Engineer: The target is a Tram-like protein from an unclassified Campylobacter.

Target sequence: MNTLNKGINMLNFTNMNYIDLKAFTKKKTIFCALNSNAFCMSYEGKNRFLQKDGLALLSLQEELYKTFNLKQKLRYFFIKNALCSKAKTILEEKGFICSYVI

Starting binder: QKEIEAYIISVGPKKGLGYFIFLVKENDEEYYKVNYFKKINSKQINKDLRIPKKKDTTDKEAVKEIIKKIEQ

Modelled complex:
Amino acid sequence: MNTLNKGINMLNFTNMNYIDLKAFTKKKTIFCALNSNAFCMSYEGKNRFLQKDGLALLSLQEELYKTFNLKQKLRYFFIKNALCSKAKTILEEKGFICSYVI
Amino acid sequence: QKEIEAYIISVGPKKGLGYFIFLVKENDEEYYKVNYFKKINSKQINKDLRIPKKKDTTDKEAVKEIIKKIEQ
Repeated sequence: MNTLNKGINMLNFTNMNYIDLKAFTKKKTIFCALNSNAFCMSYEGKNRFLQKDGLALLSLQEELYKTFNLKQKLRYFFIKNALCSKAKTILEEKGFICSYVI
Repeated sequence: QKEIEAYIISVGPKKGLGYFIFLVKENDEEYYKVNYFKKINSKQINKDLRIPKKKDTTDKEAVKEIIKKIEQ
């Protein structure tokens, strides 16, 4: 099942703000933007995103939620390159909507 | 009855620029909606664009053109 074709409510993505991740990770390929409605993470790297990368992403997401007292229930993971099925599965099990983007 | 379908087709950061590009199908029309934001002097400025979808342009081509436009 390809989630890229699922429609969305654009109002959930207005006035997004980037979070500076330098205090939380040394990785340069992970980015985070959010507003009151949605928590969005993207992987901008060219390498295949593996299960271990998914576990690290989940740990980072949990740390950000605790540090900034975040409450968003709508969570997205955007990726432009290969996403390992095991990584996709663990992210989706933890409530991320995984979406391929251009 | 009015029908609106929207899909996220591109998300970035790119060099101090953040963006969400949507493909919108509204009634009989298709267009791109672009939410983008830039940090200028530590302040984030948010902007919004609506760009008609051209018949002879792929989504990938359109995204490249949009990014060039909002980078300026």

Analyst: Every structure and binding effect here is computed, not measured.

Engineer: In the binder's first strand, Ala6 pairs backbones with target Ile8 and touches Met10, Tyr7 lies against Lys6 and Gly7, and Pro13 against Tyr18, Phe31 and Glu44. True or false: A6E/Y7D/P13R strengthens predicted binding.

Analyst: False; it is essentially unchanged. Arg13 forms a salt bridge with target Glu44, but Glu6 loses the strand pairing and Asp7 makes little contact. Gains and losses may cancel.

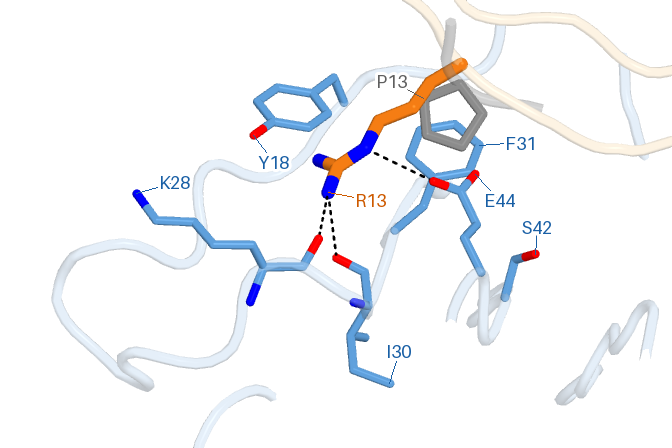
P13R near target Phe31 and Glu44, with the old side chain gray, the new orange and target residues blue. Here and below, any dashes link polar atoms that lie close in one sampled model; a bond that most other predictions lack is treated as absent in the text.

Engineer: Binder Ile8 nestles against target Ile8, Phe13 and Phe78, and the binder's helix puts Val63 on Ile102. Would I8V/P13N/V63A tighten or loosen the modelled grip?

Analyst: Loosen it. Val8 misses target Phe13, Asn13 loses Glu44, and Ala63 hardly reaches Ile102. Thinner packing is plausible, though no single substitution can be blamed.

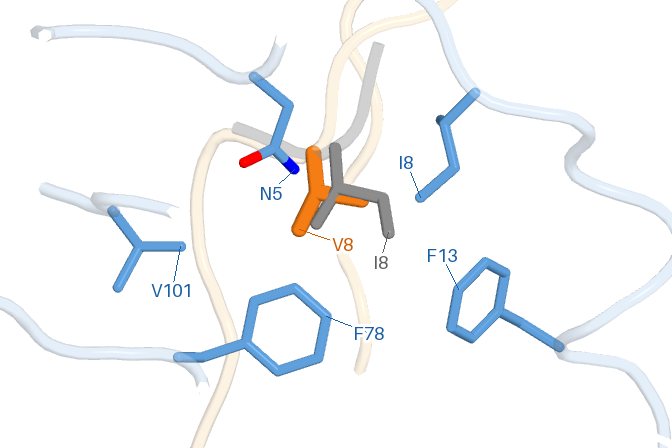
I8V beside target Ile8, Phe13 and Phe78.

Engineer: Judge A6E alone, at the alanine beside target Met10: does predicted binding drop?

Analyst: Yes, it drops. The pairing with target Ile8 goes, and nearby hydrophobic packing thins. Glutamate probably suits this greasy spot poorly, which suggests its earlier companions compensated.

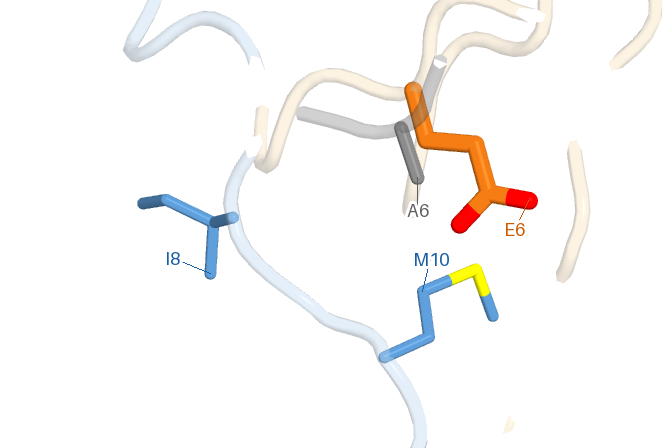
A6E beside target Ile8 and Met10.

Engineer: Binder Leu17, in strand two, has no steady target contact. True or false: L17K would boost computed affinity.

Analyst: True, it goes up, and this becomes the parent sequence. Lys17 makes no steady contact either, so contacts don't explain the gain.

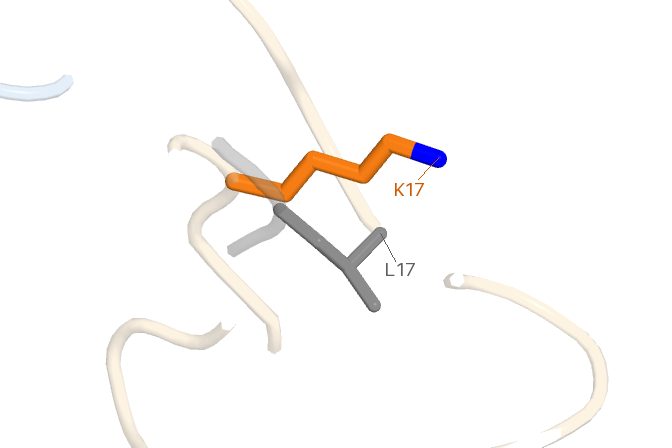
L17K, with no target residue close enough to draw.

Engineer: I8L rearranges the binder side chain touching target Ile8, Phe13 and Phe78. Is it a predicted improvement or regression over the parent sequence?

Analyst: A large regression. Leucine keeps the other contacts but misses Phe13. It is about as hydrophobic as isoleucine, so shape probably matters.

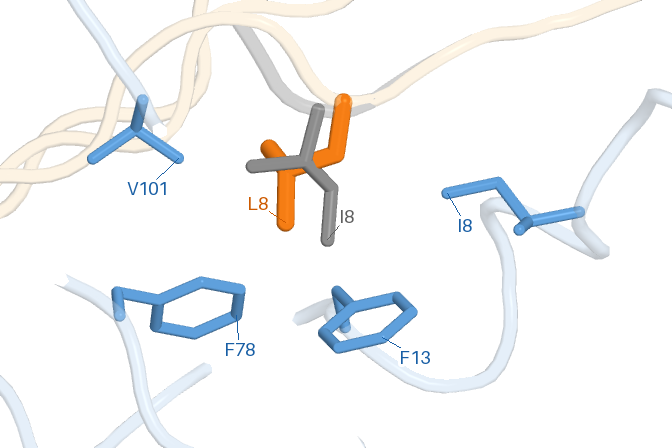
I8L among target Ile8, Phe13 and Phe78.

Engineer: True or false: A6S, adding a hydroxyl beside target Met10, strengthens modelled binding.

Analyst: False; it gets weaker. Ser6 still bonds to target Ile8's backbone, but binder Ile8 loses Phe13, and binder Phe22 loses target Ile8. As with glutamate, polarity seems to unsettle neighboring packing.

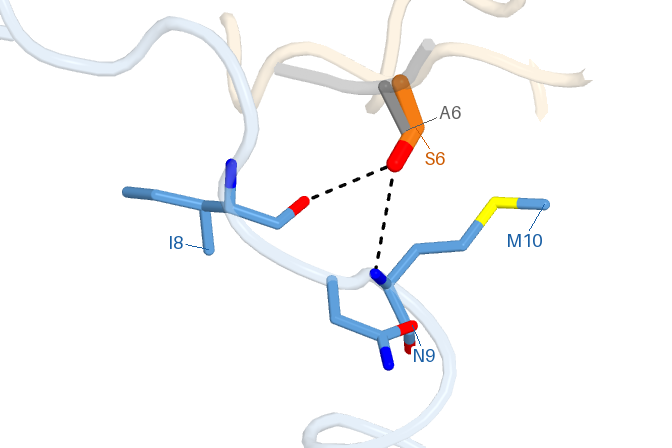
A6S near target Ile8, Asn9 and Met10.

Engineer: Would I8T, at the binder isoleucine in that hydrophobic cluster, tighten or loosen the predicted grip?

Analyst: Loosen it. Thr8 gains a backbone bond with target Asn5 but keeps only Phe78 from the cluster. It branches like isoleucine, yet is probably too short and polar.

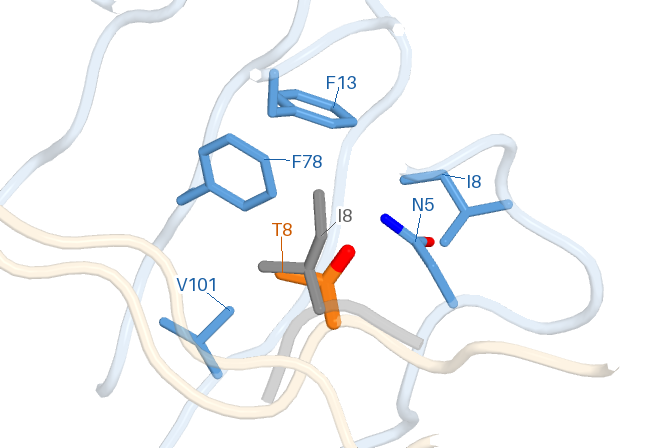
I8T near target Asn5, Ile8, Phe13 and Phe78.

Engineer: Binder Phe20, in strand two, contacts target Phe13, Met16, Cys40 and Phe78. Judge F20K: does computed binding drop?

Analyst: Yes, sharply, and the binder has no reliable placement. Trading an aromatic ring for a charge in this nonpolar pocket is likely costly.

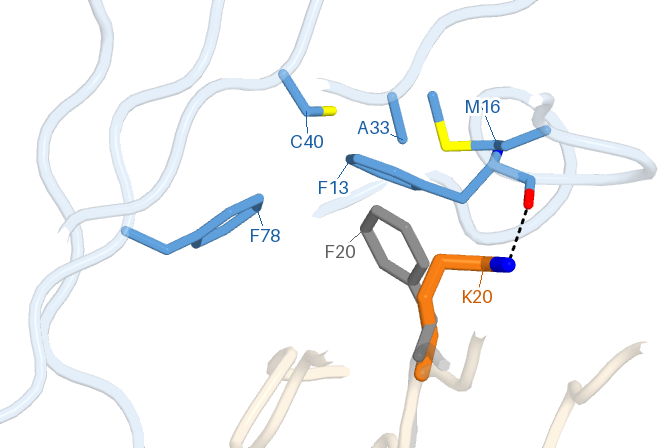
F20K among target Phe13, Met16, Cys40 and Phe78.

Engineer: Binder Tyr19 only grazes target Lys80. True or false: Y19R would boost predicted affinity.

Analyst: False; it falls steeply, leaving no trustworthy binding position. So slight a contact hardly explains that. Arginine might repel Lys80, or tyrosine might support the binder's fold.

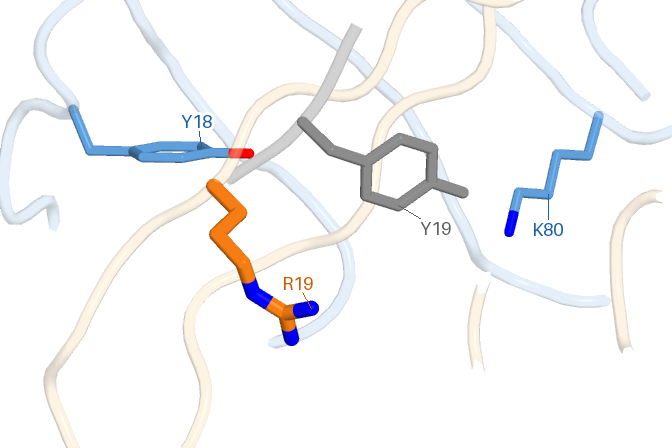
Y19R near target Tyr18 and Lys80.

Engineer: I8K replaces the binder isoleucine facing target Ile8, Phe13 and Phe78. A modelled improvement or regression?

Analyst: A large regression. The binder shifts, and Lys8 ends up against target Ile102, near the like charge of Lys80. The cluster apparently cannot accommodate a charge.

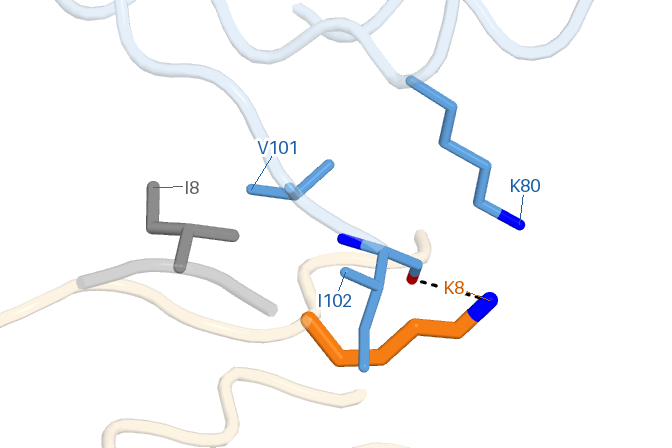
I8K near target Lys80, Val101 and Ile102, with the old binder laid onto the new pose.

Engineer: Binder Ala6 pairs with target Ile8, Val11 touches Phe78 and bonds to Lys80, and strand four's Gln44 bonds to the Met16 and Tyr18 backbones. True or false: A6G/V11I/Q44R strengthens predicted binding.

Analyst: False; it gets much weaker. The binder moves, Gly6 loses its pairing, and Ile11 meets target Ser42 instead, while Arg44 bonds to Met16 and Asn17. Glycine's flexibility may loosen the strand, but nothing isolates it.

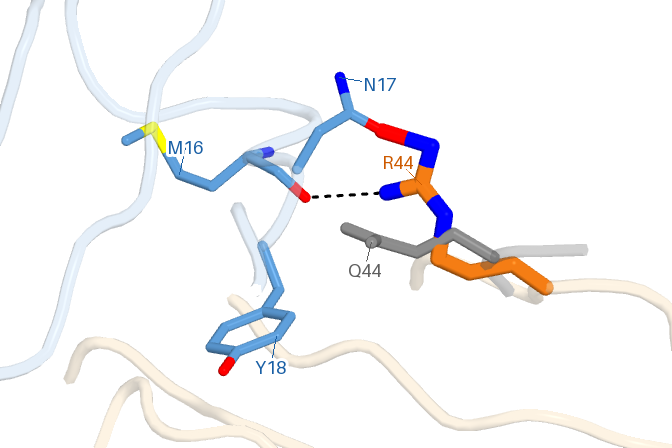
Q44R beside target Met16, Asn17 and Tyr18.

Engineer: Besides those backbone bonds, binder Gln44 rests on target Asn17. Would Q44T tighten or loosen the computed grip?

Analyst: Tighten it, so it joins the parent sequence. Thr44 trades the backbone bonds for one to Asn17, while binder Val11, Gly16 and Phe37 gain contacts with Phe31, Tyr18 and Asn17, respectively. Threonine suits strands and may help this edge settle.

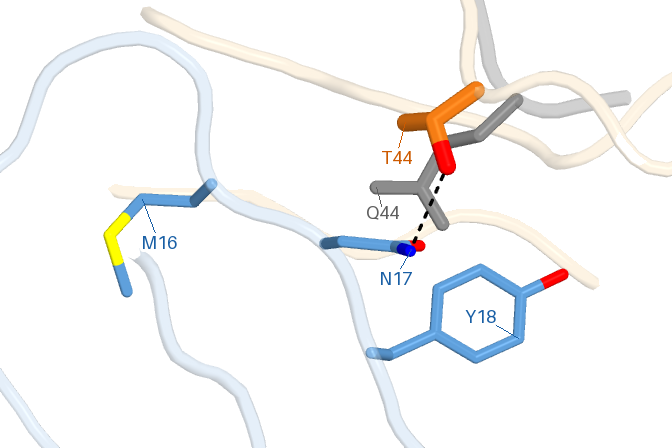
Q44T beside target Met16, Asn17 and Tyr18.

Engineer: Binder Ile9 pairs backbones with target Ile102. In strand three, Lys38 brushes target Tyr18 and Lys39 bonds to its backbone. Judge I9Y/K38R/K39Y: does predicted binding drop?

Analyst: Yes, it drops. The binder shifts, Tyr9 meets target Met1 instead, Arg38 has no steady partner, and Tyr39 touches Tyr18 without bonding. Lost strand pairing may be responsible, though the substitutions can't be separated.

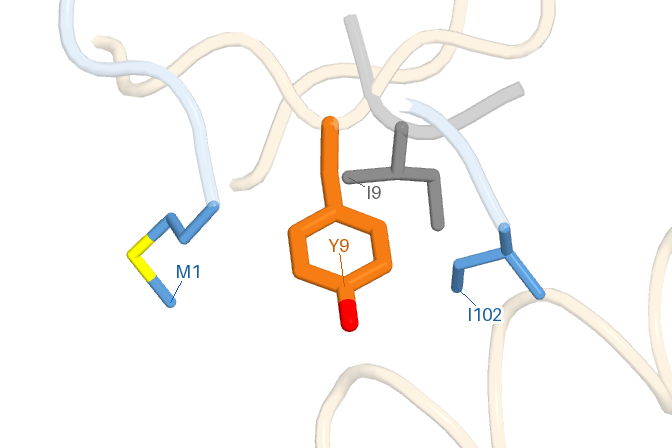
I9Y with target Met1 and Ile102.

Engineer: Binder Ile8 sits in its cluster, Thr44 bonds to target Asn17, and Asn46 touches Asn15 and bonds to Met16's backbone. True or false: I8L/T44K/N46Q would boost modelled affinity.

Analyst: False; it goes far down. Leu8 again misses target Phe13, Lys44 bonds to Met16 and Asn17, and Gln46 makes only faint contact. I8L was very costly alone, so the others' effects are unclear.

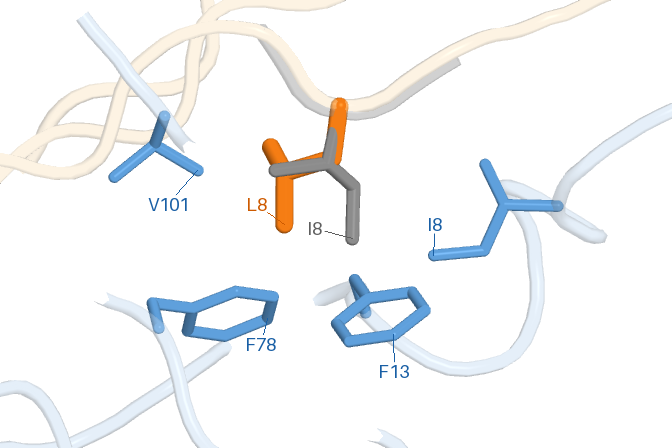
I8L against target Ile8, Phe13 and Phe78.

Engineer: Binder Lys33 touches target Met10, loop residue Asn41 has no steady partner, and Thr44 holds Asn17. Is K33Q/N41S/T44M a predicted improvement or regression?

Analyst: An improvement, and the new parent sequence. Gln33 keeps Met10, Ser41 stays free, and Met44 lies across target Asn17 and Tyr18. Binder Lys2 also pairs with target Asn2 and Leu4. Extra packing and longer strand pairing could both help, but the credit is shared.

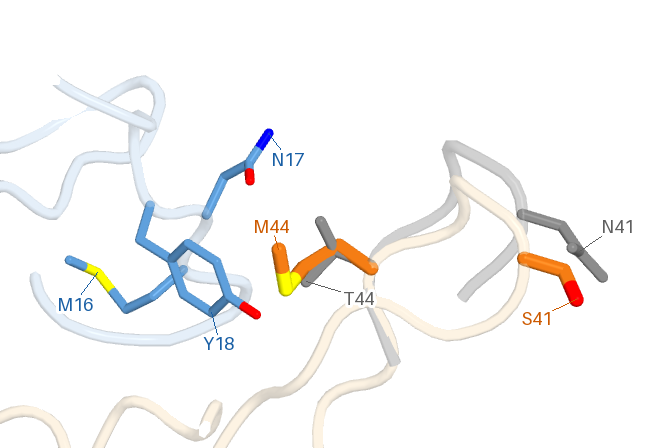
T44M and N41S, with target Met16, Asn17 and Tyr18.

Engineer: Binder Asn46 touches target Asn15 and bonds to Met16's backbone. True or false: N46E strengthens computed binding.

Analyst: False; it gets much weaker. Glu46 makes no steady contact, and binder Asn35 loses its bond to target Phe13. Asparagine's short amide probably fits best: glutamate cannot donate a side-chain hydrogen bond, and the longer glutamine also lost hold.

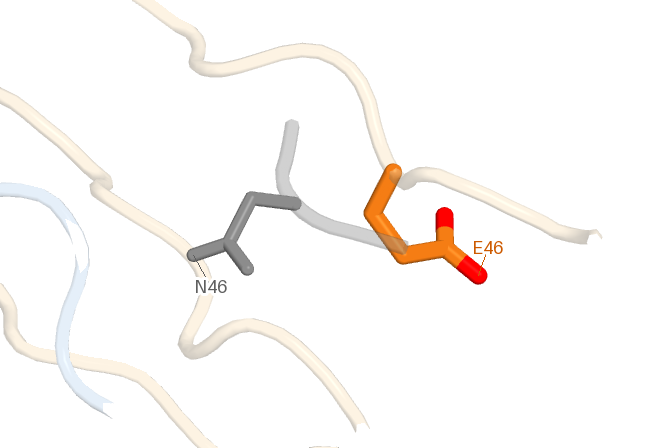
N46E, with the old binder laid onto the new pose and no target residue close enough to draw.

Engineer: Binder Lys2 pairs with target Asn2 and Leu4, Glu5 touches Lys6, and Phe22 contacts Ile8, Met10 and Phe13. Would K2F/E5Y/F22Y tighten or loosen the predicted grip?

Analyst: Loosen it greatly. The binder shifts, Phe2 and Tyr5 make no steady contact, and Tyr22 keeps only target Phe13. Lost N-terminal pairing or a hydroxyl in the hydrophobic patch could each contribute.

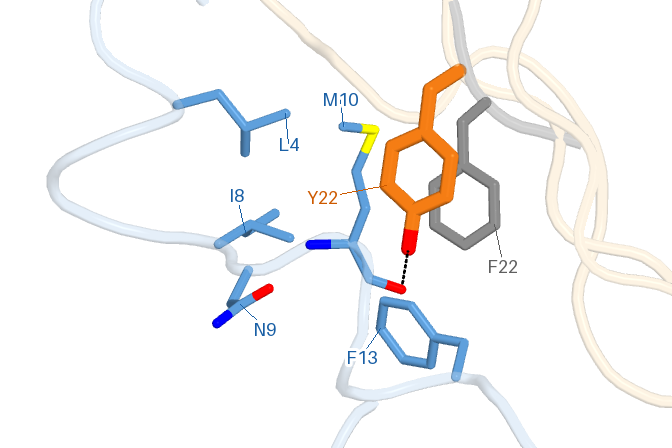
F22Y near target Ile8, Met10 and Phe13.

Engineer: Which design comes out best?

Analyst: The one carrying L17K/K33Q/N41S/Q44M, predicted to bind far better than the start, with a confidently modelled interface.

Final binder: QKEIEAYIISVGPKKGKGYFIFLVKENDEEYYQVNYFKKISSKMINKDLRIPKKKDTTDKEAVKEIIKKIEQ

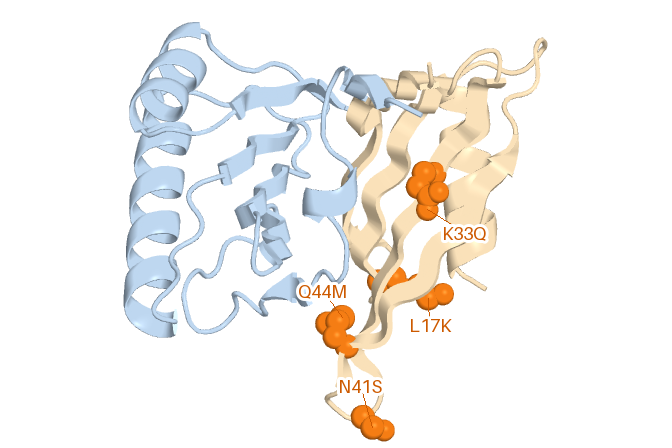
The whole final complex, with the target pale blue, the binder pale orange and side chains that differ from the start as orange spheres.

Engineer: What does this target want from a binder?

Analyst: The predictions favor a first strand that pairs with the target's N-terminal stretch and Ile102, alongside hydrophobic side chains covering target Ile8, Met10, Phe13, Met16 and Phe78. On the binder, that means small, nonpolar Ala6, isoleucine specifically at 8, and phenylalanine at 20 and probably 22.

Along target Asn15 to Tyr18, they favor binder Phe37 for packing, Asn46 for a backbone bond, and an uncharged residue at 44, threonine or, with its companion substitutions, methionine. Binder Lys17 and Tyr19 are also preferred, for reasons the contacts leave open.

They disfavor charge at binder positions 8 and 20, polarity at 6, arginine at 19, glutamate at 46, and even leucine in place of the binder's Ile8.